# Editing a minibinder against the NPH3 domain of At3g49900

The target is the NPH3 domain of the Arabidopsis thaliana BTB/POZ domain-containing protein At3g49900.

Target sequence: LPAGDFNVVADAVQQRFPRHDLLYRIVDAYVKEHDGEMTEEEKVQICNSIDCDKLSPPLLLHAVQNPKMPLRFIVRAMLQEQLN

Starting binder: QRRRRRFRLSLVILPLSPGNYMVYVKIGGRTLAFAVNAENGEEVEEEKEYDDSVFQAAAAAAAQ

Structure prediction before any mutation:
Amino acid sequence: LPAGDFNVVADAVQQRFPRHDLLYRIVDAYVKEHDGEMTEEEKVQICNSIDCDKLSPPLLLHAVQNPKMPLRFIVRAMLQEQLN
Amino acid sequence: QRRRRRFRLSLVILPLSPGNYMVYVKIGGRTLAFAVNAENGEEVEEEKEYDDSVFQAAAAAAAQ
């Protein structure tokens, strides 16, 4: 379950920016800062805020190769890469 | 006095120039700054890590 602070930040970013590149960068930094301290369910919930079809090609490739992300998110990114 | 929370996240968004924003994110003990395009959120400069004083200055500027 994402902390309330994350949801507020994600909403603010989504309201101002149609692409999710910044949101992805924030999530990546968040997961890295809390490495080993988040459950897989918490990671899944935070990553659900990211819409992979709104990631630029470089960040989509980064997401596919990101070992800190939950498998479900990586699969979503891989599927989006195929559709692009 | 509930359980201590380690997932602290704070955000300050300030105008940088026409069409661009500076976004400061404090994650735990780290402060990151992104210069981003207002239309699409793409970075116009590489992100940099800063100390907490930069975040505090950004927050003070946003309050004005």
């Amino acid at each position: 379950l994402p902390a309330g602070d994350f949801n507020v930040v994600a909403d603010a970013v989504q309201q101002r920016f149609p692409r999710h590149d910044l949101l992805y960068r924030i999530v990546d930094a968040y997961v890295k800062e809390h490495d080993g301290e988040m459950t897989e369910e918490e990671k899944v919930q935070i990553c659900n805020s990211i819409d992979c079809d709104k990631l630029s090609p470089p960040l989509l490739l980064h997401a596919v190769q990101n070992p800190k992300m939950p498998l479900r998110f990586i699969v979503r990114a891989m599927l989006q890469e195929q559709l692009n | 006095q509930r359980r201590r929370r380690r997932f602290r996240l704070s955000l300050v968004i300030l105008p940088l120039s026409p069409g661009n924003y500076m976004v400061y994110v404090k994650i735990g003990g780290r402060t990151l700054a992104f210069a981003v395009n207002a239309e699409n959120g793409e970075e116009v400069e590489e992100e940099k890590e800063y100390d907490d004083s930069v975040f505090q200055a950004a927050a003070a500027a946003a309050a004005q």

All structures and effects on binding described here are computed, not measured.

## 1. What does L9I do?

It is predicted to be harmless but no improvement, so the starting design remains the incumbent, the best so far. The edit moves a methyl branch in the binder's first strand. Neither version docks reliably, leaving no contacts to compare.

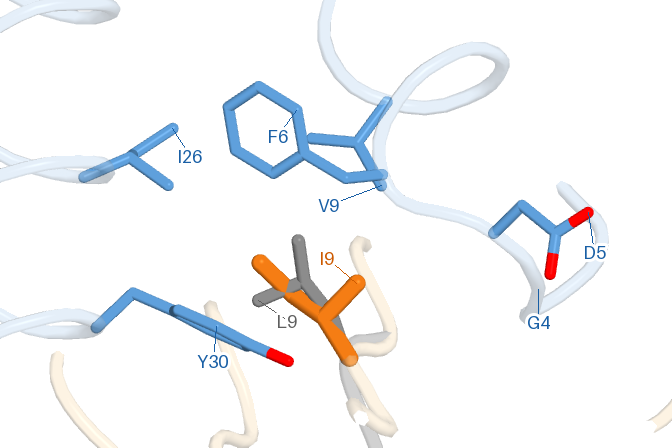
L9I near target Phe6, Val9 and Tyr30, with the old side chain gray, the new one orange and target residues blue. Only one of the repeated predictions is pictured each time, with dashes for its possible hydrogen bonds; the text follows the consensus of the predictions, so the two can differ.

## 2. How do V36Y and A38L fare together?

The pair is computed to be probably unfavorable and is dropped. Both edits add bulk, in the third strand and a loop respectively, and the binder's placement stays uncertain.

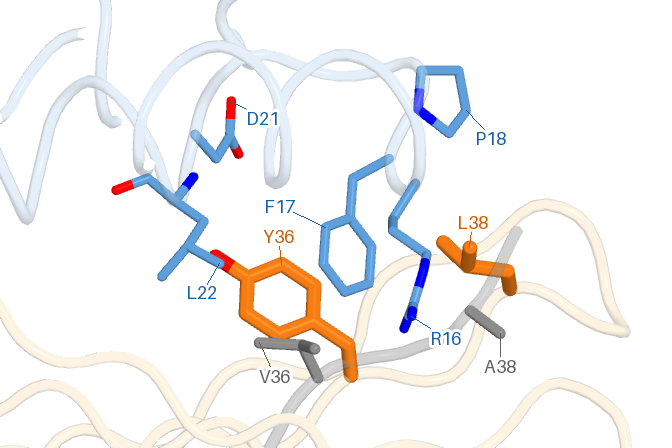
V36Y and A38L with target Arg16, Phe17 and Leu22.

## 3. What comes of F7R, L9I and N40T?

They bring a large predicted gain and form the new incumbent. The binder now has a defined pose. Its loop residue Arg7 lies against target Pro2, His34 and Met38, hydrogen-bonds to the Glu37 backbone and forms a salt bridge with Glu42. Binder Ile9 meets a mostly nonpolar target patch of Asp5, Phe6, Val9 and Tyr30, while binder Thr40 only grazes target Arg19.

Arginine offers a charge and hydrogen-bond donors that phenylalanine lacks, and L9I alone changes little. F7R is therefore a plausible contributor, though this step does not isolate it.

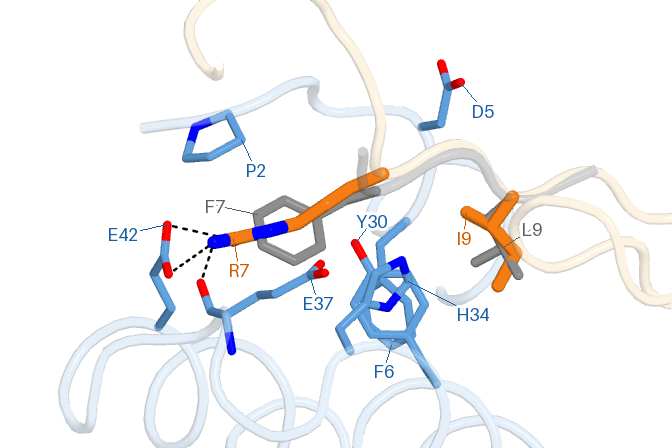
F7R and L9I with target Phe6, Tyr30, His34, Glu37 and Glu42.

## 4. What happens with I27A?

The calculation strongly disfavors it, so binder Ile27 stays. From the second strand, it rests on target Ala29, Tyr30 and Glu33. With alanine there is no dependable pose, presumably because a methyl group cannot cover that surface.

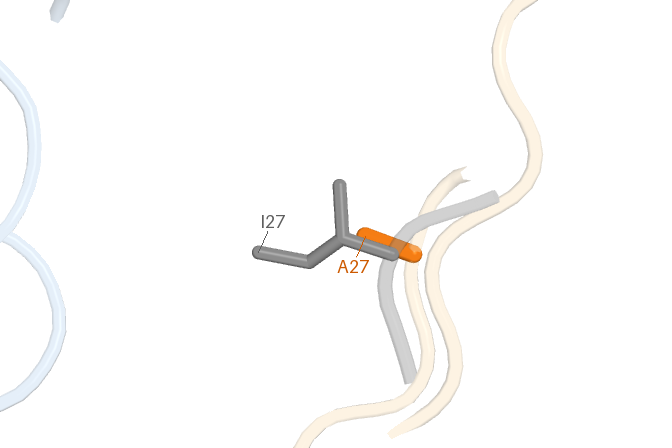
I27A, with the old binder overlaid on the new pose and no target residue near enough to draw.

## 5. Does G28S make a difference?

Predicted binding is about the same, and the incumbent stands. The loop glycine has no consistent target contact, whereas serine hydrogen-bonds to target His34. Other contacts shift, and the loss of binder Arg7's bond to the target Glu37 backbone may offset the additions.

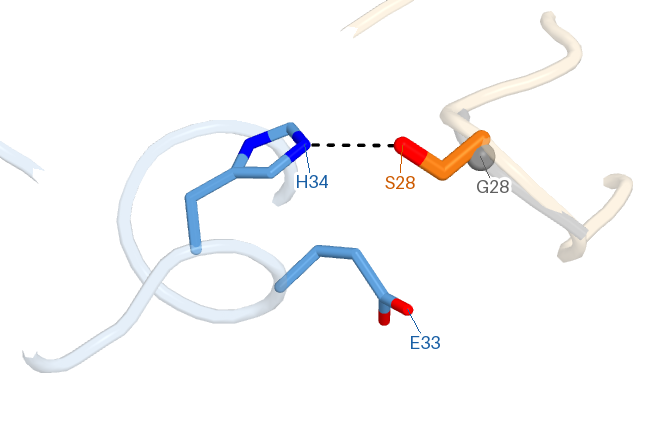
G28S with target Glu33 and His34.

## 6. How does R5W compare?

It is computed to be neutral and is not kept. Binder Arg5, in a loop, has no regular partner, while tryptophan reaches target Pro2 and Glu42. Meanwhile binder Ile9 and Ile13 lose touch with target Asp5 and Arg16, respectively, suggesting a trade of contacts.

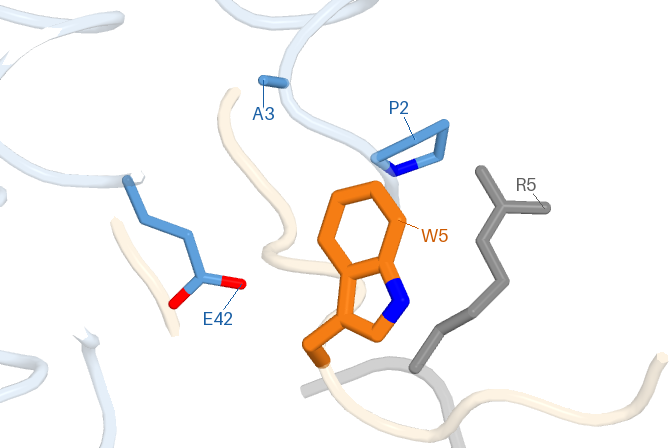
R5W with target Pro2, Ala3 and Glu42, the old binder overlaid on the new pose.

## 7. What follows from R6N, R7Y and R30D?

A large predicted loss follows, and the edits are discarded. In the incumbent, binder Arg7 pairs with target Glu42, binder Arg30 touches target Glu33, and binder Arg6 has no stable contact. The variant has no reliable placement. Removing three positive charges and adding a negative one likely suits this acidic region poorly.

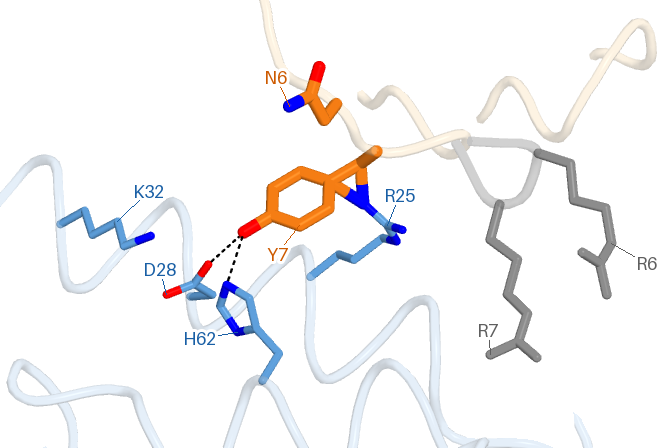
R7Y and R6N with target Arg25, Asp28, Lys32 and His62, the old binder overlaid on the new pose.

## 8. What is the effect of I27L?

It is predicted to be probably harmful, so isoleucine stays. Leucine touches the same target residues, Ala29, Tyr30 and Glu33, although binder Arg7 loses its packing against target His34. Isoleucine's branching may suit the strand better, but the contacts give no clear explanation.

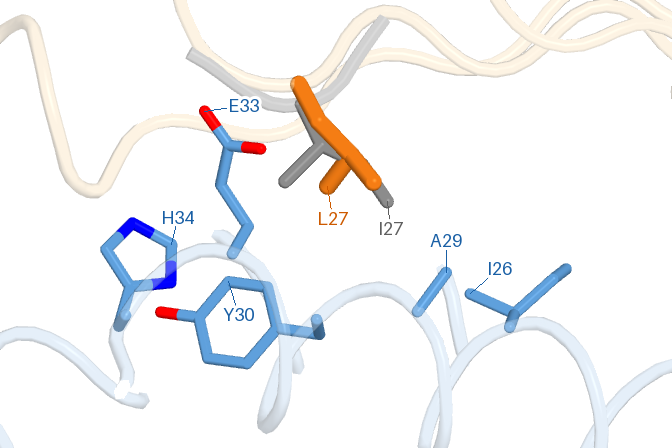
I27L with target Ala29, Tyr30 and Glu33.

## 9. Where do R7F, I9L and G29S lead?

They are predicted to diminish binding sharply and are dropped. Binder Phe7 occupies much the same site as arginine, without the salt bridge to target Glu42 or the bond to the Glu37 backbone. Binder Leu9 loses target Asp5, and binder Ser29 merely brushes target Glu33. Binder Arg5 takes over both missing polar links, apparently without making up the difference.

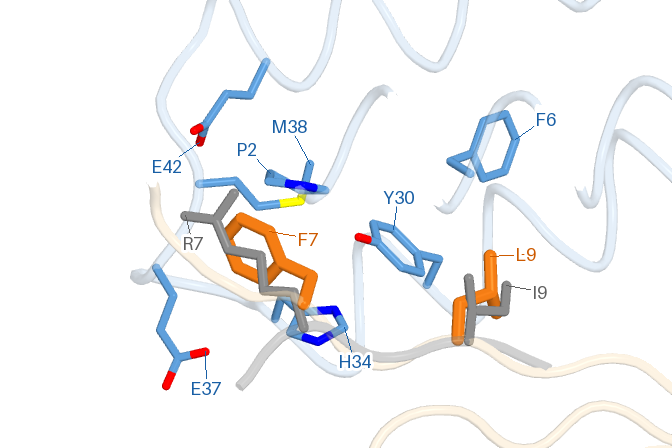
R7F and I9L with target Phe6, Tyr30, Glu37 and Glu42.

## 10. What does E43L change?

It is predicted to boost binding greatly and joins the incumbent. Binder Glu43, in a loop, both packs against target Arg25 and forms a salt bridge with it. Leucine keeps only the packing, so the contacts alone do not explain the result. Perhaps leucine covers the arginine's hydrocarbon stem without the cost of stripping water from a charge, or relieves repulsion from nearby target Asp21.

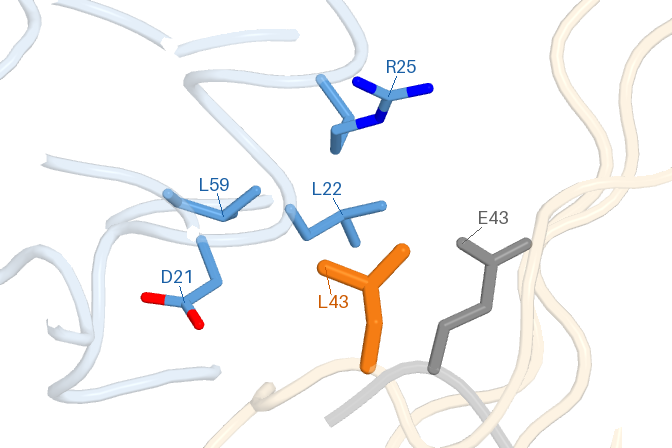
E43L with target Asp21, Leu22, Arg25 and Leu59.

## 11. How do S10L and F34Y perform?

The calculation favors the pair, and both are carried forward. Binder position 10, in the first strand, skims target Val9 before and after. In the third strand, binder Tyr34 lies against target Leu22 and Arg25 just as phenylalanine does. These unchanged contacts reveal neither the reason nor which edit matters.

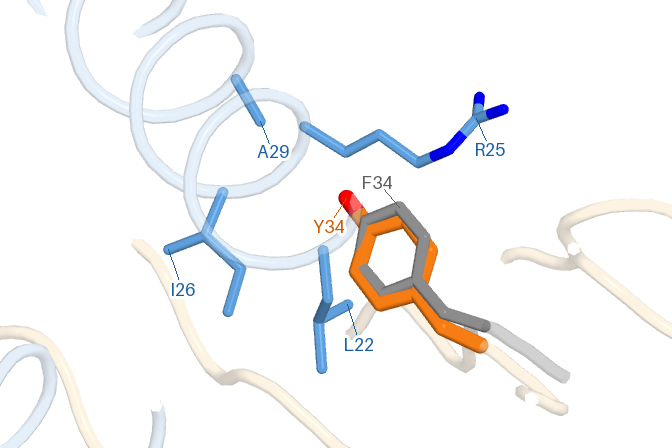
F34Y with target Leu22, Arg25, Ile26 and Ala29.

## 12. What about R7F, I9M and V23D?

The set is computed to be highly unfavorable and is rejected. Binder Phe7 again lacks arginine's salt bridge, while binder Met9 keeps isoleucine's partners and adds target Ile26 and a backbone hydrogen bond to target Asp5. Binder Asp23 puts a charge where valine meets target Phe17 and Leu22. That is probably costly on so nonpolar a surface, though the edits cannot be separated.

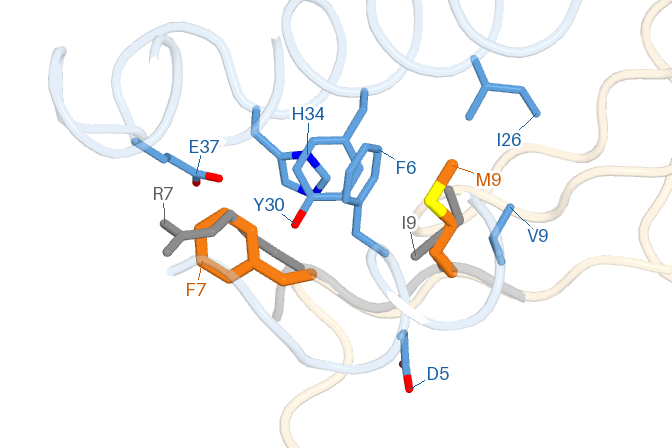
I9M and R7F with target Asp5, Phe6, Ile26, Tyr30 and His34.

## 13. What results from V25M, I27M and R30K?

The result is a large predicted loss with no trustworthy pose, and the incumbent holds. There, binder Val25 covers target Ile26, binder Ile27 covers target Ala29, Tyr30 and Glu33, and binder Arg30 now has a salt bridge to that glutamate. Flexible methionines may fit less well than branched strand residues, but the lysine could also contribute.

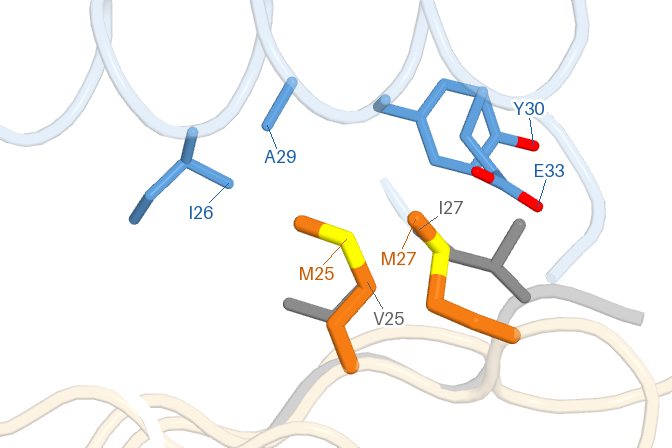
I27M and V25M with target Ile26, Ala29, Tyr30 and Glu33, the old binder overlaid on the new pose.

## 14. How does A38V turn out?

It is predicted to be very harmful, so alanine stays. Binder Ala38 sits against target Phe17, and with valine the binder no longer docks convincingly. This loop position may have little room to spare.

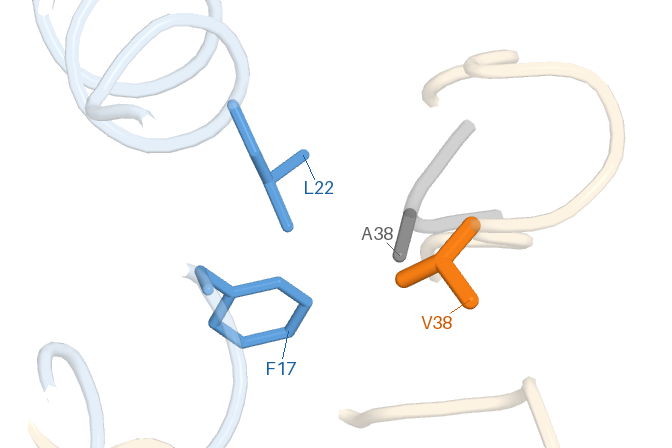
A38V with target Phe17 and Leu22, the old binder overlaid on the new pose.

## 15. What do R7F and A38I do together?

They are strongly disfavored by the calculation and set aside. Binder Phe7 keeps a backbone hydrogen bond to target Tyr30 but loses the polar links to target Glu37 and Glu42. Binder Ile38 still touches target Phe17, so a larger residue can fit, possibly at a cost. Either edit could be responsible.

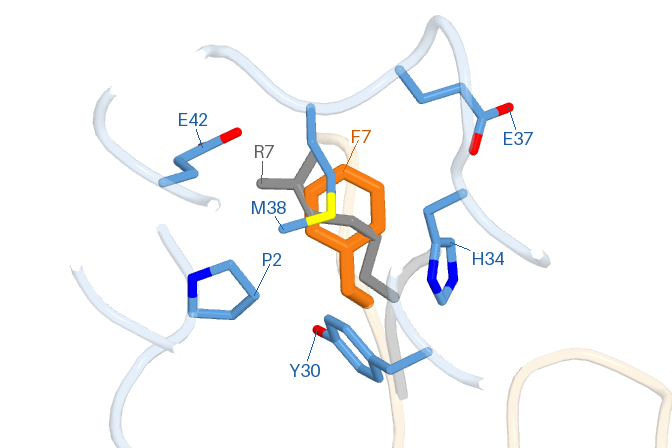
R7F with target Tyr30, His34, Glu37 and Glu42.

## 16. Does R6D shift the prediction?

Computed binding hardly changes, and the incumbent is retained. Either loop residue only grazes target His34. Binder Arg5 gains salt bridges to target Glu33 and Glu37, while binder Val36 loses target Leu22. The charge reversal is probably tolerated because the position is peripheral.

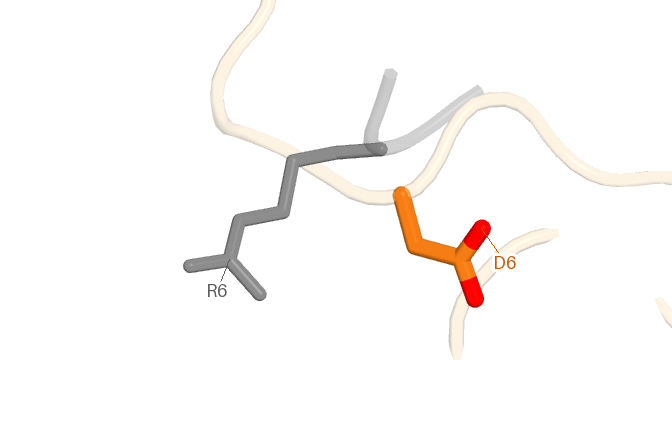
R6D, with no target residue near enough to draw.

## What does this target want from a binder?

The best design carries F7R, L9I, S10L, F34Y, N40T and E43L, for a large predicted gain over the start.

Final binder: QRRRRRRRILLVILPLSPGNYMVYVKIGGRTLAYAVNAETGELVEEEKEYDDSVFQAAAAAAAQ

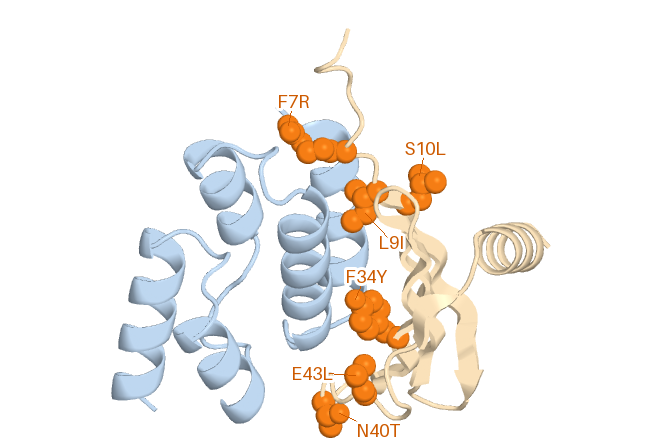
The final complex, with the target pale blue, the binder pale orange and side chains that differ from the start as orange spheres.

The predictions favor a largely nonpolar sheet face. Binder Ile9 and Leu11 cover the target around Phe6, Val9 and Val13. Binder Tyr21, Val23, Tyr34 and Val36 gather around target Phe17 and Leu22, and binder Val25 and Ile27 cover target Ile26, Ala29 and Tyr30. At binder position 27, isoleucine is strongly preferred to alanine and probably to leucine.

Toward the target's Glu33, Glu37 and Glu42, the favored designs keep arginines at binder positions 7 and 30, though neither is tested alone. Beside target Arg25, the calculation prefers leucine to glutamate at binder position 43, and against target Phe17 it prefers a small alanine at binder position 38.

The predictions argue against shrinking binder Ile27 or enlarging Ala38 and, less directly, against replacing binder Arg7 with an aromatic residue or putting an acid at binder position 23. Extra contacts from binder loop positions 5 and 28 bring no predicted gain.